Client: Which surface of the target does this minibinder cover? The target is an acyl-CoA thioester hydrolase: MLTYCTRVQPDWIDYNQHLRDAYYGLIFSYATDALMAHIGLDEAGRAATGHTLFTLQAHISYLAQARLGESLQVRTRLLDRDLKRLHIEHSLYREDSDEPLAVSEQMLMNIDSRIARACVFAEVVDARISTLFGQYQGARHSGYCGRTIAIRR

The starting binder has 87 residues: GVDEFFRRLLRRLARRLLPREFNVLYYVEPLPPSPSDSSGAQRYRAIVVWSPFERDSSLSSMTFEALEDEDIEEIASRVVAYVEAQQ

The two are predicted to dock like this:
């Protein structure tokens, strides 16, 4: 399981000593950066391929609060992929807890940076994605993916 | 199994690196048996990606192999030493 560990920073809290909603997004963005490095799109890999990932969509469910100094984990699942796209779930937890604090469902697109257009993954990156995706075969997204924002009646 | 090894090592790495103000990404995959390894212990490939809390640095990484019966504290100490040496 791909897991990103961090700690709530002083600059991320509001006047109530709670992690602000924008910084949940920042933590998930850092987890995506680490995923990119894992699949070969770190700085060197982006330079070698001319590719990067753009976030096309994100849906965030905020489930519980986090406080200054807490150790947090983002657990990342690759829900689906094709030749150009990754569909992922980031789930945020406190260390040693299985109660999610937030869940982000994201669609990522491989982009040729020079022309800002979608393109297929480079061969090395595609192979690494296939290895990662094989580890999640048979897994289903959490109950927080595939949702629309609505008042449920 | 791989899940228990993953959880033990991740916990040790996080408890060593977060107080040093490093974020850490961790991933483990099982490896096939090695003909030269007489112990029969499960082999793993571990990938560790880290960055300082102050987010202007390039992400750094290391990859290593481990046995499921290897001392977790020794593994964690090697990783921490490597991370500190890269500073």
């Amino acid at each position: 399981m791909l897991t990103y560990c961090t700690r709530v920073q002083p600059d991320w809290i509001d006047y109530n000593q709670h992690l602000r909603d924008a910084y949940y997004g920042l933590i998930f963005s850092y987890a995506t950066d680490a995923l990119m490095a894992h699949i070969g799109l770190d700085e060197a890999g982006r330079a070698a391929t001319g590719h990067t990932l753009f976030t096309l969509q994100a849906h965030i469910s905020y489930l519980a609060q986090a406080r200054l100094g807490e150790s947090l984990q983002v657990r990342t699942r690759l829900l689906d992929r094709d030749l150009k796209r990754l569909h992922i779930e980031h789930s945020l937890y406190r260390e040693d807890s299985d109660e999610p604090l937030a869940v982000s469902e994201q669609m990522l697109m491989n982009i040729d940076s020079r022309i800002a257009r979608a393109c297929v993954f480079a061969e090395v990156v595609d192979a690494r994605i296939s290895t990662l995706f094989g580890q999640y075969q048979g897994a289903r997204h959490s109950g927080y993916c595939g949702r629309t924002i609505a008042i449920r009646r | 199994g791989v899940d228990e090894f993953f959880r033990r090592l991740l916990r040790r790495l996080a408890r060593r690196l977060l107080p040093r103000e490093f974020n850490v990404l961790y991933y483990v995959e099982p490896l096939p048996p090695s003909p030269s390894d007489s112990s029969g212990a499960q082999r793993y490939r571990a990938i560790v990606v880290w960055s300082p809390f102050e987010r202007d640095s390039s992400l750094s990484s290391m990859t290593f192999e481990a046995l499921e019966d290897e001392d977790i504290e020794e593994i964690a100490s090697r990783v921490v030493a490597y991370v500190e040496a890269q500073q």

Consultant: It covers the target's N-terminal strand and the neighboring helices and loops. The binder's first strand pairs with that target strand, and its first helix lies alongside. All structures and outcomes here are computed, not measured.

Client: What does Y27V do?

Consultant: It scores below the start, which remains the current lead. Tyr27, on the binder's first strand, rests against target Leu2, His38, Leu132 and Gln135 and hydrogen bonds to Gln135. The mutant has no reliable pose, but valine probably lacks the reach to span that patch.

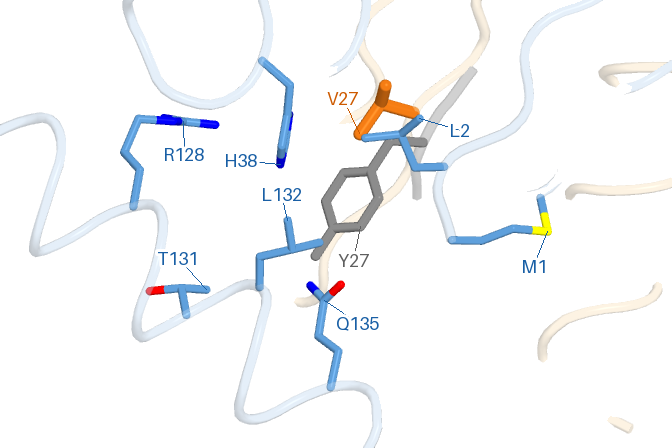
Y27V near target Leu2, His38, Leu132 and Gln135, with the old side chain gray, the new one orange and target residues blue. The close-ups each come from a single predicted structure, whose polar contacts are dashed; the discussion ignores those that don't recur across predictions.

Client: And R55V?

Consultant: It underperforms in silico. The binder's loop residue Arg55 lies against target Tyr30 and forms a salt bridge with Asp33. Valine offers neither that length nor that charge, though its own placement is uncertain.

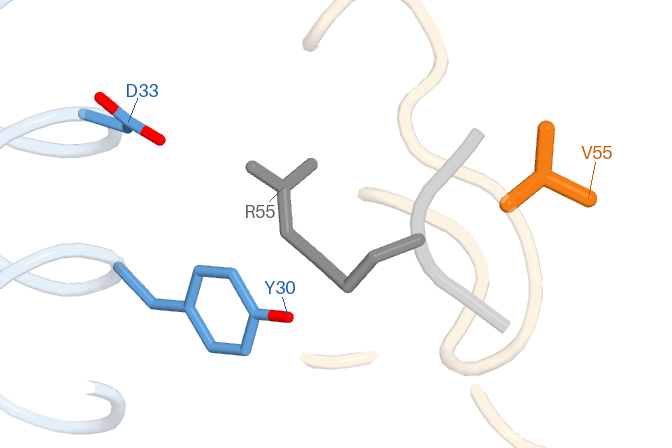
R55V beside target Tyr30 and Asp33.

Client: How does V49Y fare?

Consultant: The modelled interface improves greatly, making this the current lead. On the binder's second strand, Val49 only grazes target Ala37, whereas tyrosine reaches target His38, contacting it and forming a hydrogen bond. The longer side chain seems to bridge a gap. Elsewhere, binder Arg7 gains a salt bridge to target Asp98 and binder Val28 a backbone bond to target Met1, while a few other contacts lapse.

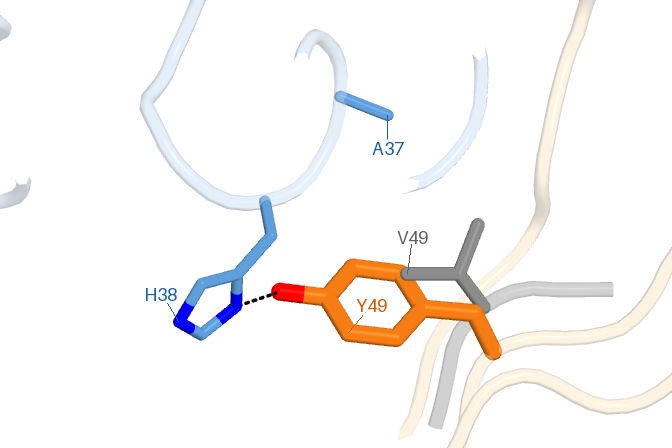
V49Y with target Ala37 and His38.

Client: What about R55F on that background?

Consultant: It scores far below the current lead. Binder Arg55 now only leans on target Tyr30, and phenylalanine does too, so the contacts don't explain the drop. Positive charge near target Asp33 may still matter.

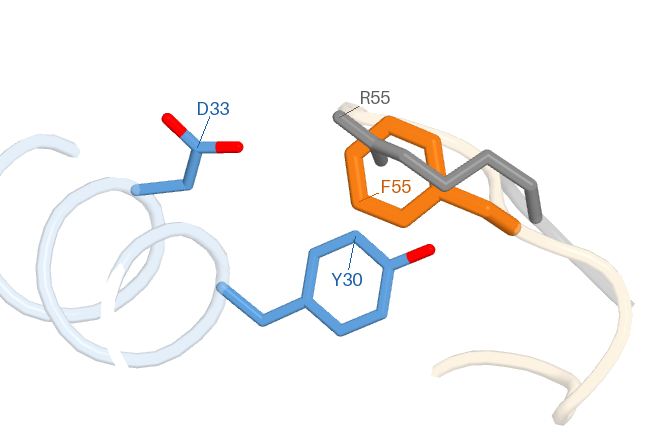
R55F next to target Tyr30 and Asp33.

Client: What happens with R7L?

Consultant: The predicted effect is strongly negative. Arg7, in the binder's first helix, pairs with target Asp98 despite lying near the like charge of target Arg75. Leucine merely brushes Arg75, and the salt bridge from binder Arg11 to target Asp96 also disappears. Those charge pairs apparently outweigh any repulsion.

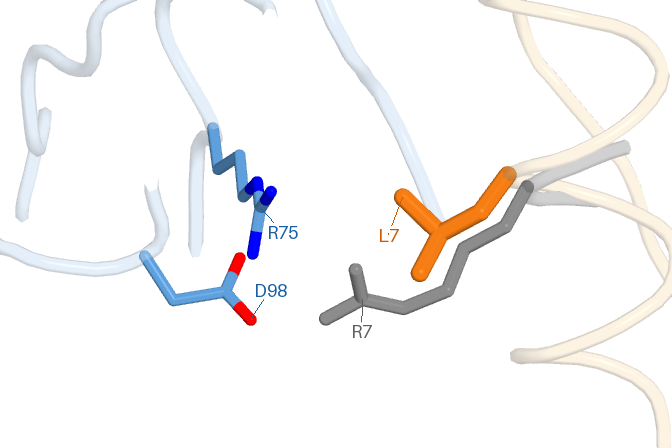
R7L with target Arg75 and Asp98.

Client: And R7S, at the same position?

Consultant: It underperforms badly in silico. No dependable pose emerges, but serine, like leucine, cannot form a salt bridge with target Asp98, which could account for both results.

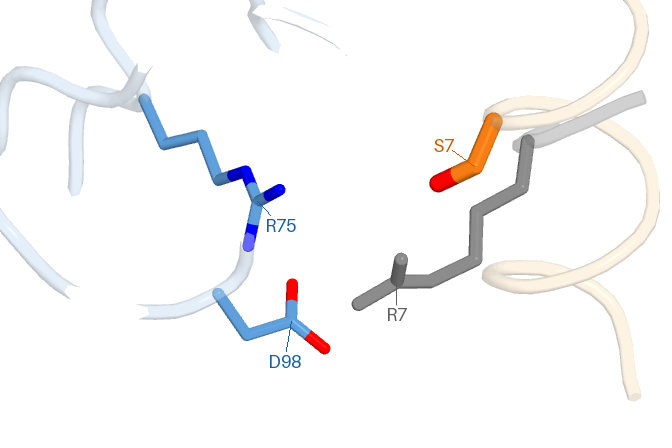
R7S laid onto the earlier design's pose, near target Arg75 and Asp98.

Client: How does F6V compare?

Consultant: The modelled interface deteriorates sharply. Phe6, in the binder's first helix, covers target Met1 and Thr3, while valine makes no lasting contact. Binder Leu10 also loses touch with target Cys5. The large ring is probably needed to reach the strand.

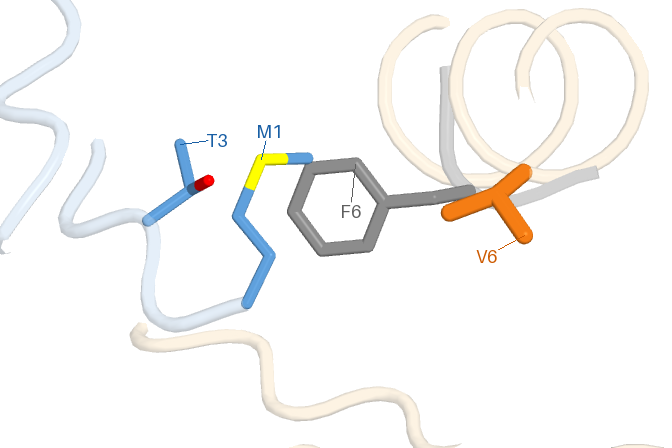
F6V beside target Met1 and Thr3.

Client: What does Y27W give?

Consultant: It is computed to be unfavorable. Tryptophan keeps tyrosine's neighbors and adds target Met1 and Tyr136, but loses the hydrogen bond to target Gln135. Binder Val28 also loses its backbone bond to Met1. Together with the valine mutant, this suggests that tyrosine's fit and hydroxyl matter more than bulk.

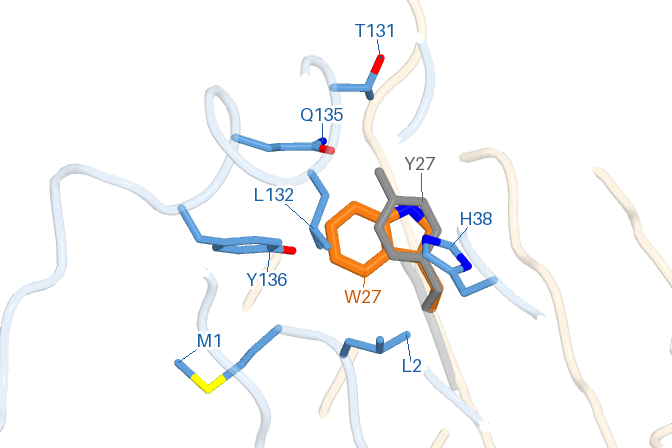
Y27W among target Met1, Leu2, His38, Leu132, Gln135 and Tyr136.

Client: And D3E?

Consultant: It scores below the current lead. At this position in the binder's first helix, either acid only skims target Met1, and the contacts offer no clear reason for the decline.

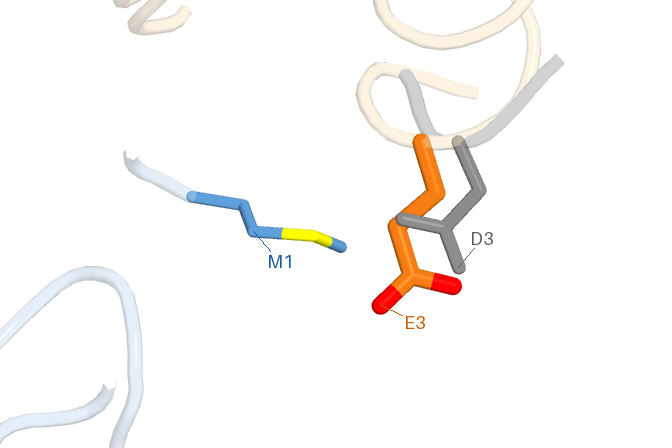
D3E near target Met1.

Client: What is the effect of L18V?

Consultant: The predicted effect is negative. Leu18, in the binder's first helix, sits against target Cys5 and Thr6. Valine keeps both and adds target Arg7, so lost contacts are not the explanation. Its branching near the backbone may suit the helix less well.

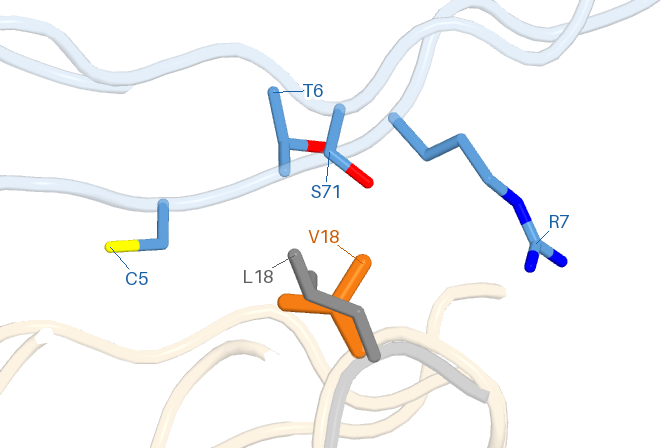
L18V with target Cys5, Thr6, Arg7 and Ser71.

Client: How about L10Y?

Consultant: It is computed to be highly unfavorable. Leu10, in the same binder helix, nestles against target Thr3 and Cys5. Tyrosine instead hydrogen bonds to target Gln73 and Arg75. These polar contacts seem a poor trade for close packing on the N-terminal strand.

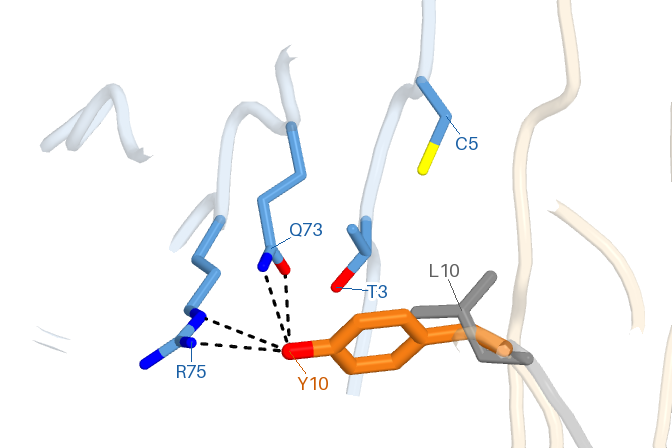
L10Y among target Thr3, Cys5, Gln73 and Arg75.

Client: And L18R?

Consultant: It scores far below the current lead. The mutant cannot be placed with confidence. Plausibly, arginine disrupts leucine's packing on target Cys5 and Thr6 and brings positive charge too near target Arg7.

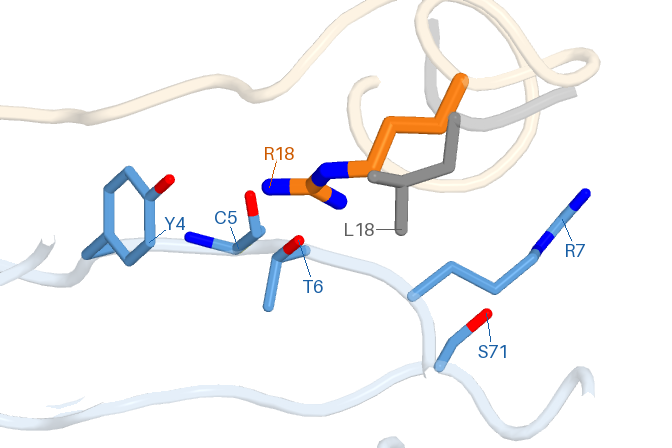
L18R laid onto the earlier design's pose, near target Cys5, Thr6 and Arg7.

Client: What does L25A do?

Consultant: It outperforms the current lead in silico and is carried forward with V49Y. Leu25, on the binder's first strand, touches target Leu2, Tyr4 and Ala34, and alanine keeps only Tyr4. Binder Tyr27 loses target Leu2 and binder Val28 its backbone bond, but binder Val24 and Tyr49 gain packing on target Cys5 and Ala37, respectively. A smaller side chain may let these neighbors settle closer.

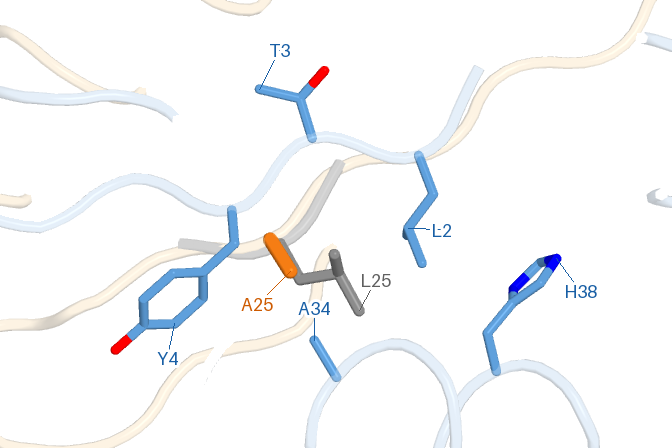
L25A with target Leu2, Tyr4 and Ala34.

Client: What happens with N23L?

Consultant: The modelled interface deteriorates severely. Asn23, on the binder's first strand, lies against target Tyr4 and hydrogen bonds to target Thr6. Leucine's side chain cannot make that bond, a likely cause, although the mutant's pose is unresolved.

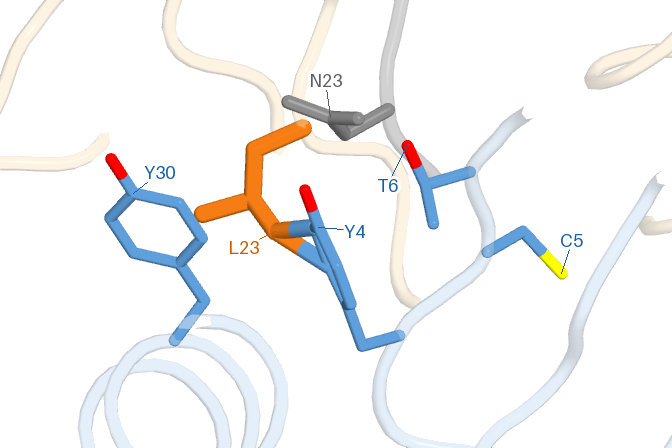
N23L near target Tyr4, Cys5, Thr6 and Tyr30.

Client: And S57R?

Consultant: It scores about level with the current lead and is not kept. Neither serine nor arginine holds a steady target contact from this binder loop, which fits the neutral result.

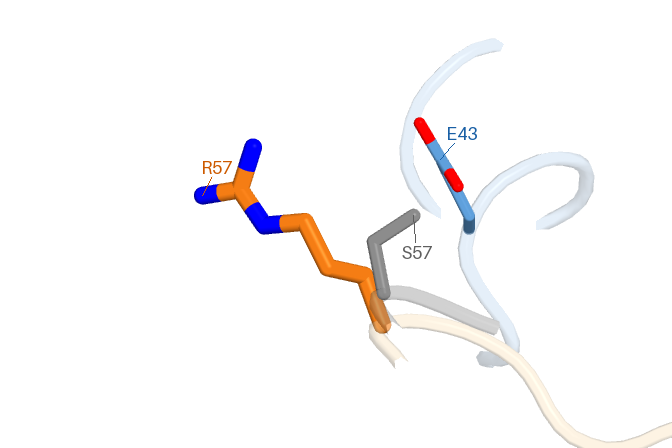
S57R with target Glu43.

Client: How does N23T fare?

Consultant: It underperforms by a wide margin in silico. Threonine retains the contact with target Tyr4 but not the bond to Thr6, and binder Phe53 loses target Arg7. Polarity alone seems insufficient: both replacements point to the reach and geometry of asparagine's amide.

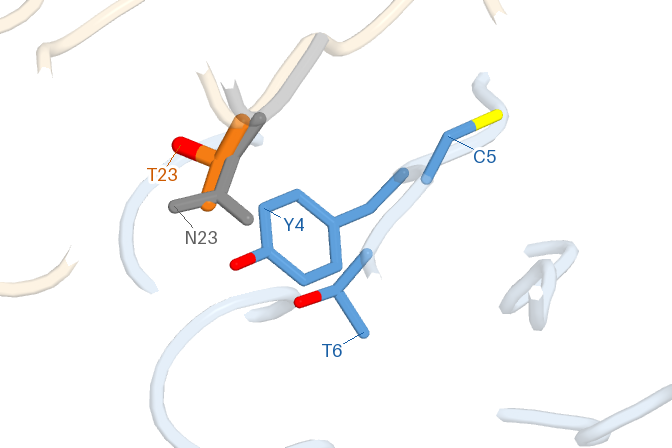
N23T beside target Tyr4, Cys5 and Thr6.

Client: What about P19E?

Consultant: The predicted effect is neutral, so proline stays. Both residues make only glancing contact with target Arg7 from this binder loop, and glutamate forms no salt bridge despite the opposite charge.

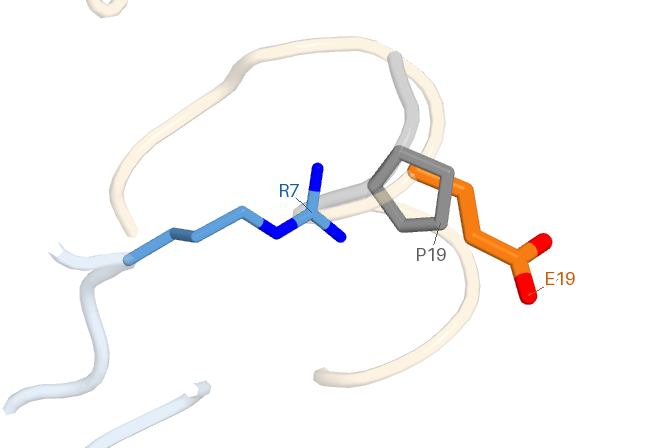
P19E near target Arg7.

Client: And Y26L?

Consultant: It scores above the current lead and takes its place. On the binder's first strand, both residues bond to target Thr3 through the backbone, which requires no ring. Binder Val28 regains its backbone bond to target Met1, so leucine may allow longer strand pairing.

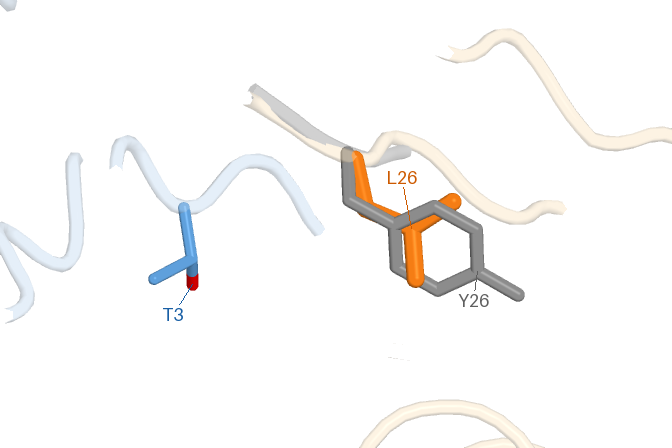
Y26L opposite target Thr3.

Client: What does D56P give?

Consultant: It is computed to be favorable and is kept. The binder's loop residue Asp56 has no stable target contact, whereas proline rests on target Tyr30, and binder Ser57 gains a hydrogen bond to target Asp33. Proline may steady the loop, and removing a negative charge near Asp33 could also help.

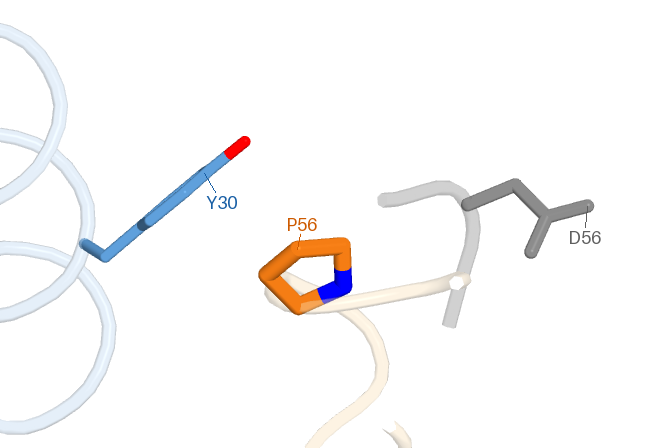
D56P beside target Tyr30, with the old binder laid onto the new pose.

Client: Which design ranks best overall?

Consultant: The one carrying L25A+Y26L+V49Y+D56P, which scores far above the start and has a confidently predicted interface. Its sequence is: GVDEFFRRLLRRLARRLLPREFNVALYVEPLPPSPSDSSGAQRYRAIVYWSPFERPSSLSSMTFEALEDEDIEEIASRVVAYVEAQQ

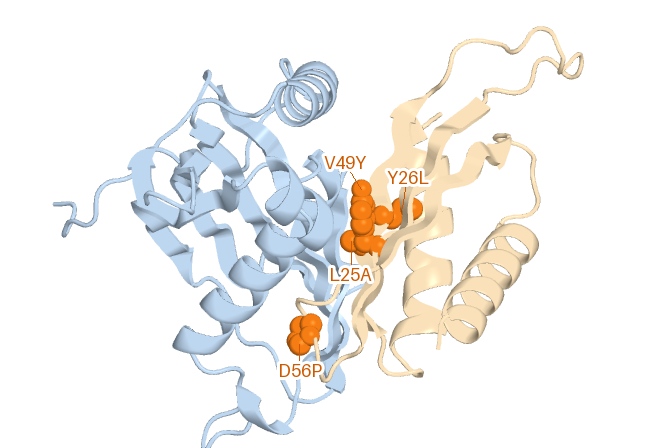
The whole final complex, with the target pale blue, the binder pale orange and side chains that differ from the start as orange spheres.

Client: So what does this target want from a binder?

Consultant: The predictions favor a strand paired through binder positions 24 and 26 with target Cys5 and Thr3, with binder Phe6, Leu10 and Leu18 supplying hydrophobic cover. Binder Asn23 provides an amide for target Thr6, and tyrosines at binder positions 27 and 49 both pack and hydrogen bond on the target's helices. Arginine is preferred at binder positions 7 and 55, although neither shows a firm contact in the final model, while binder Arg11 and Arg15 meet the acidic patch at target Glu95 and Asp96.

Within the binder, the predictions also favor a small alanine at 25, leucine at 26 and proline at 56. They argue against shrinking the aromatic rings at 6 and 27, enlarging 10 or 27, putting valine or a positive charge at 18, and giving up the amide at 23. More contacts alone do not ensure better predicted binding.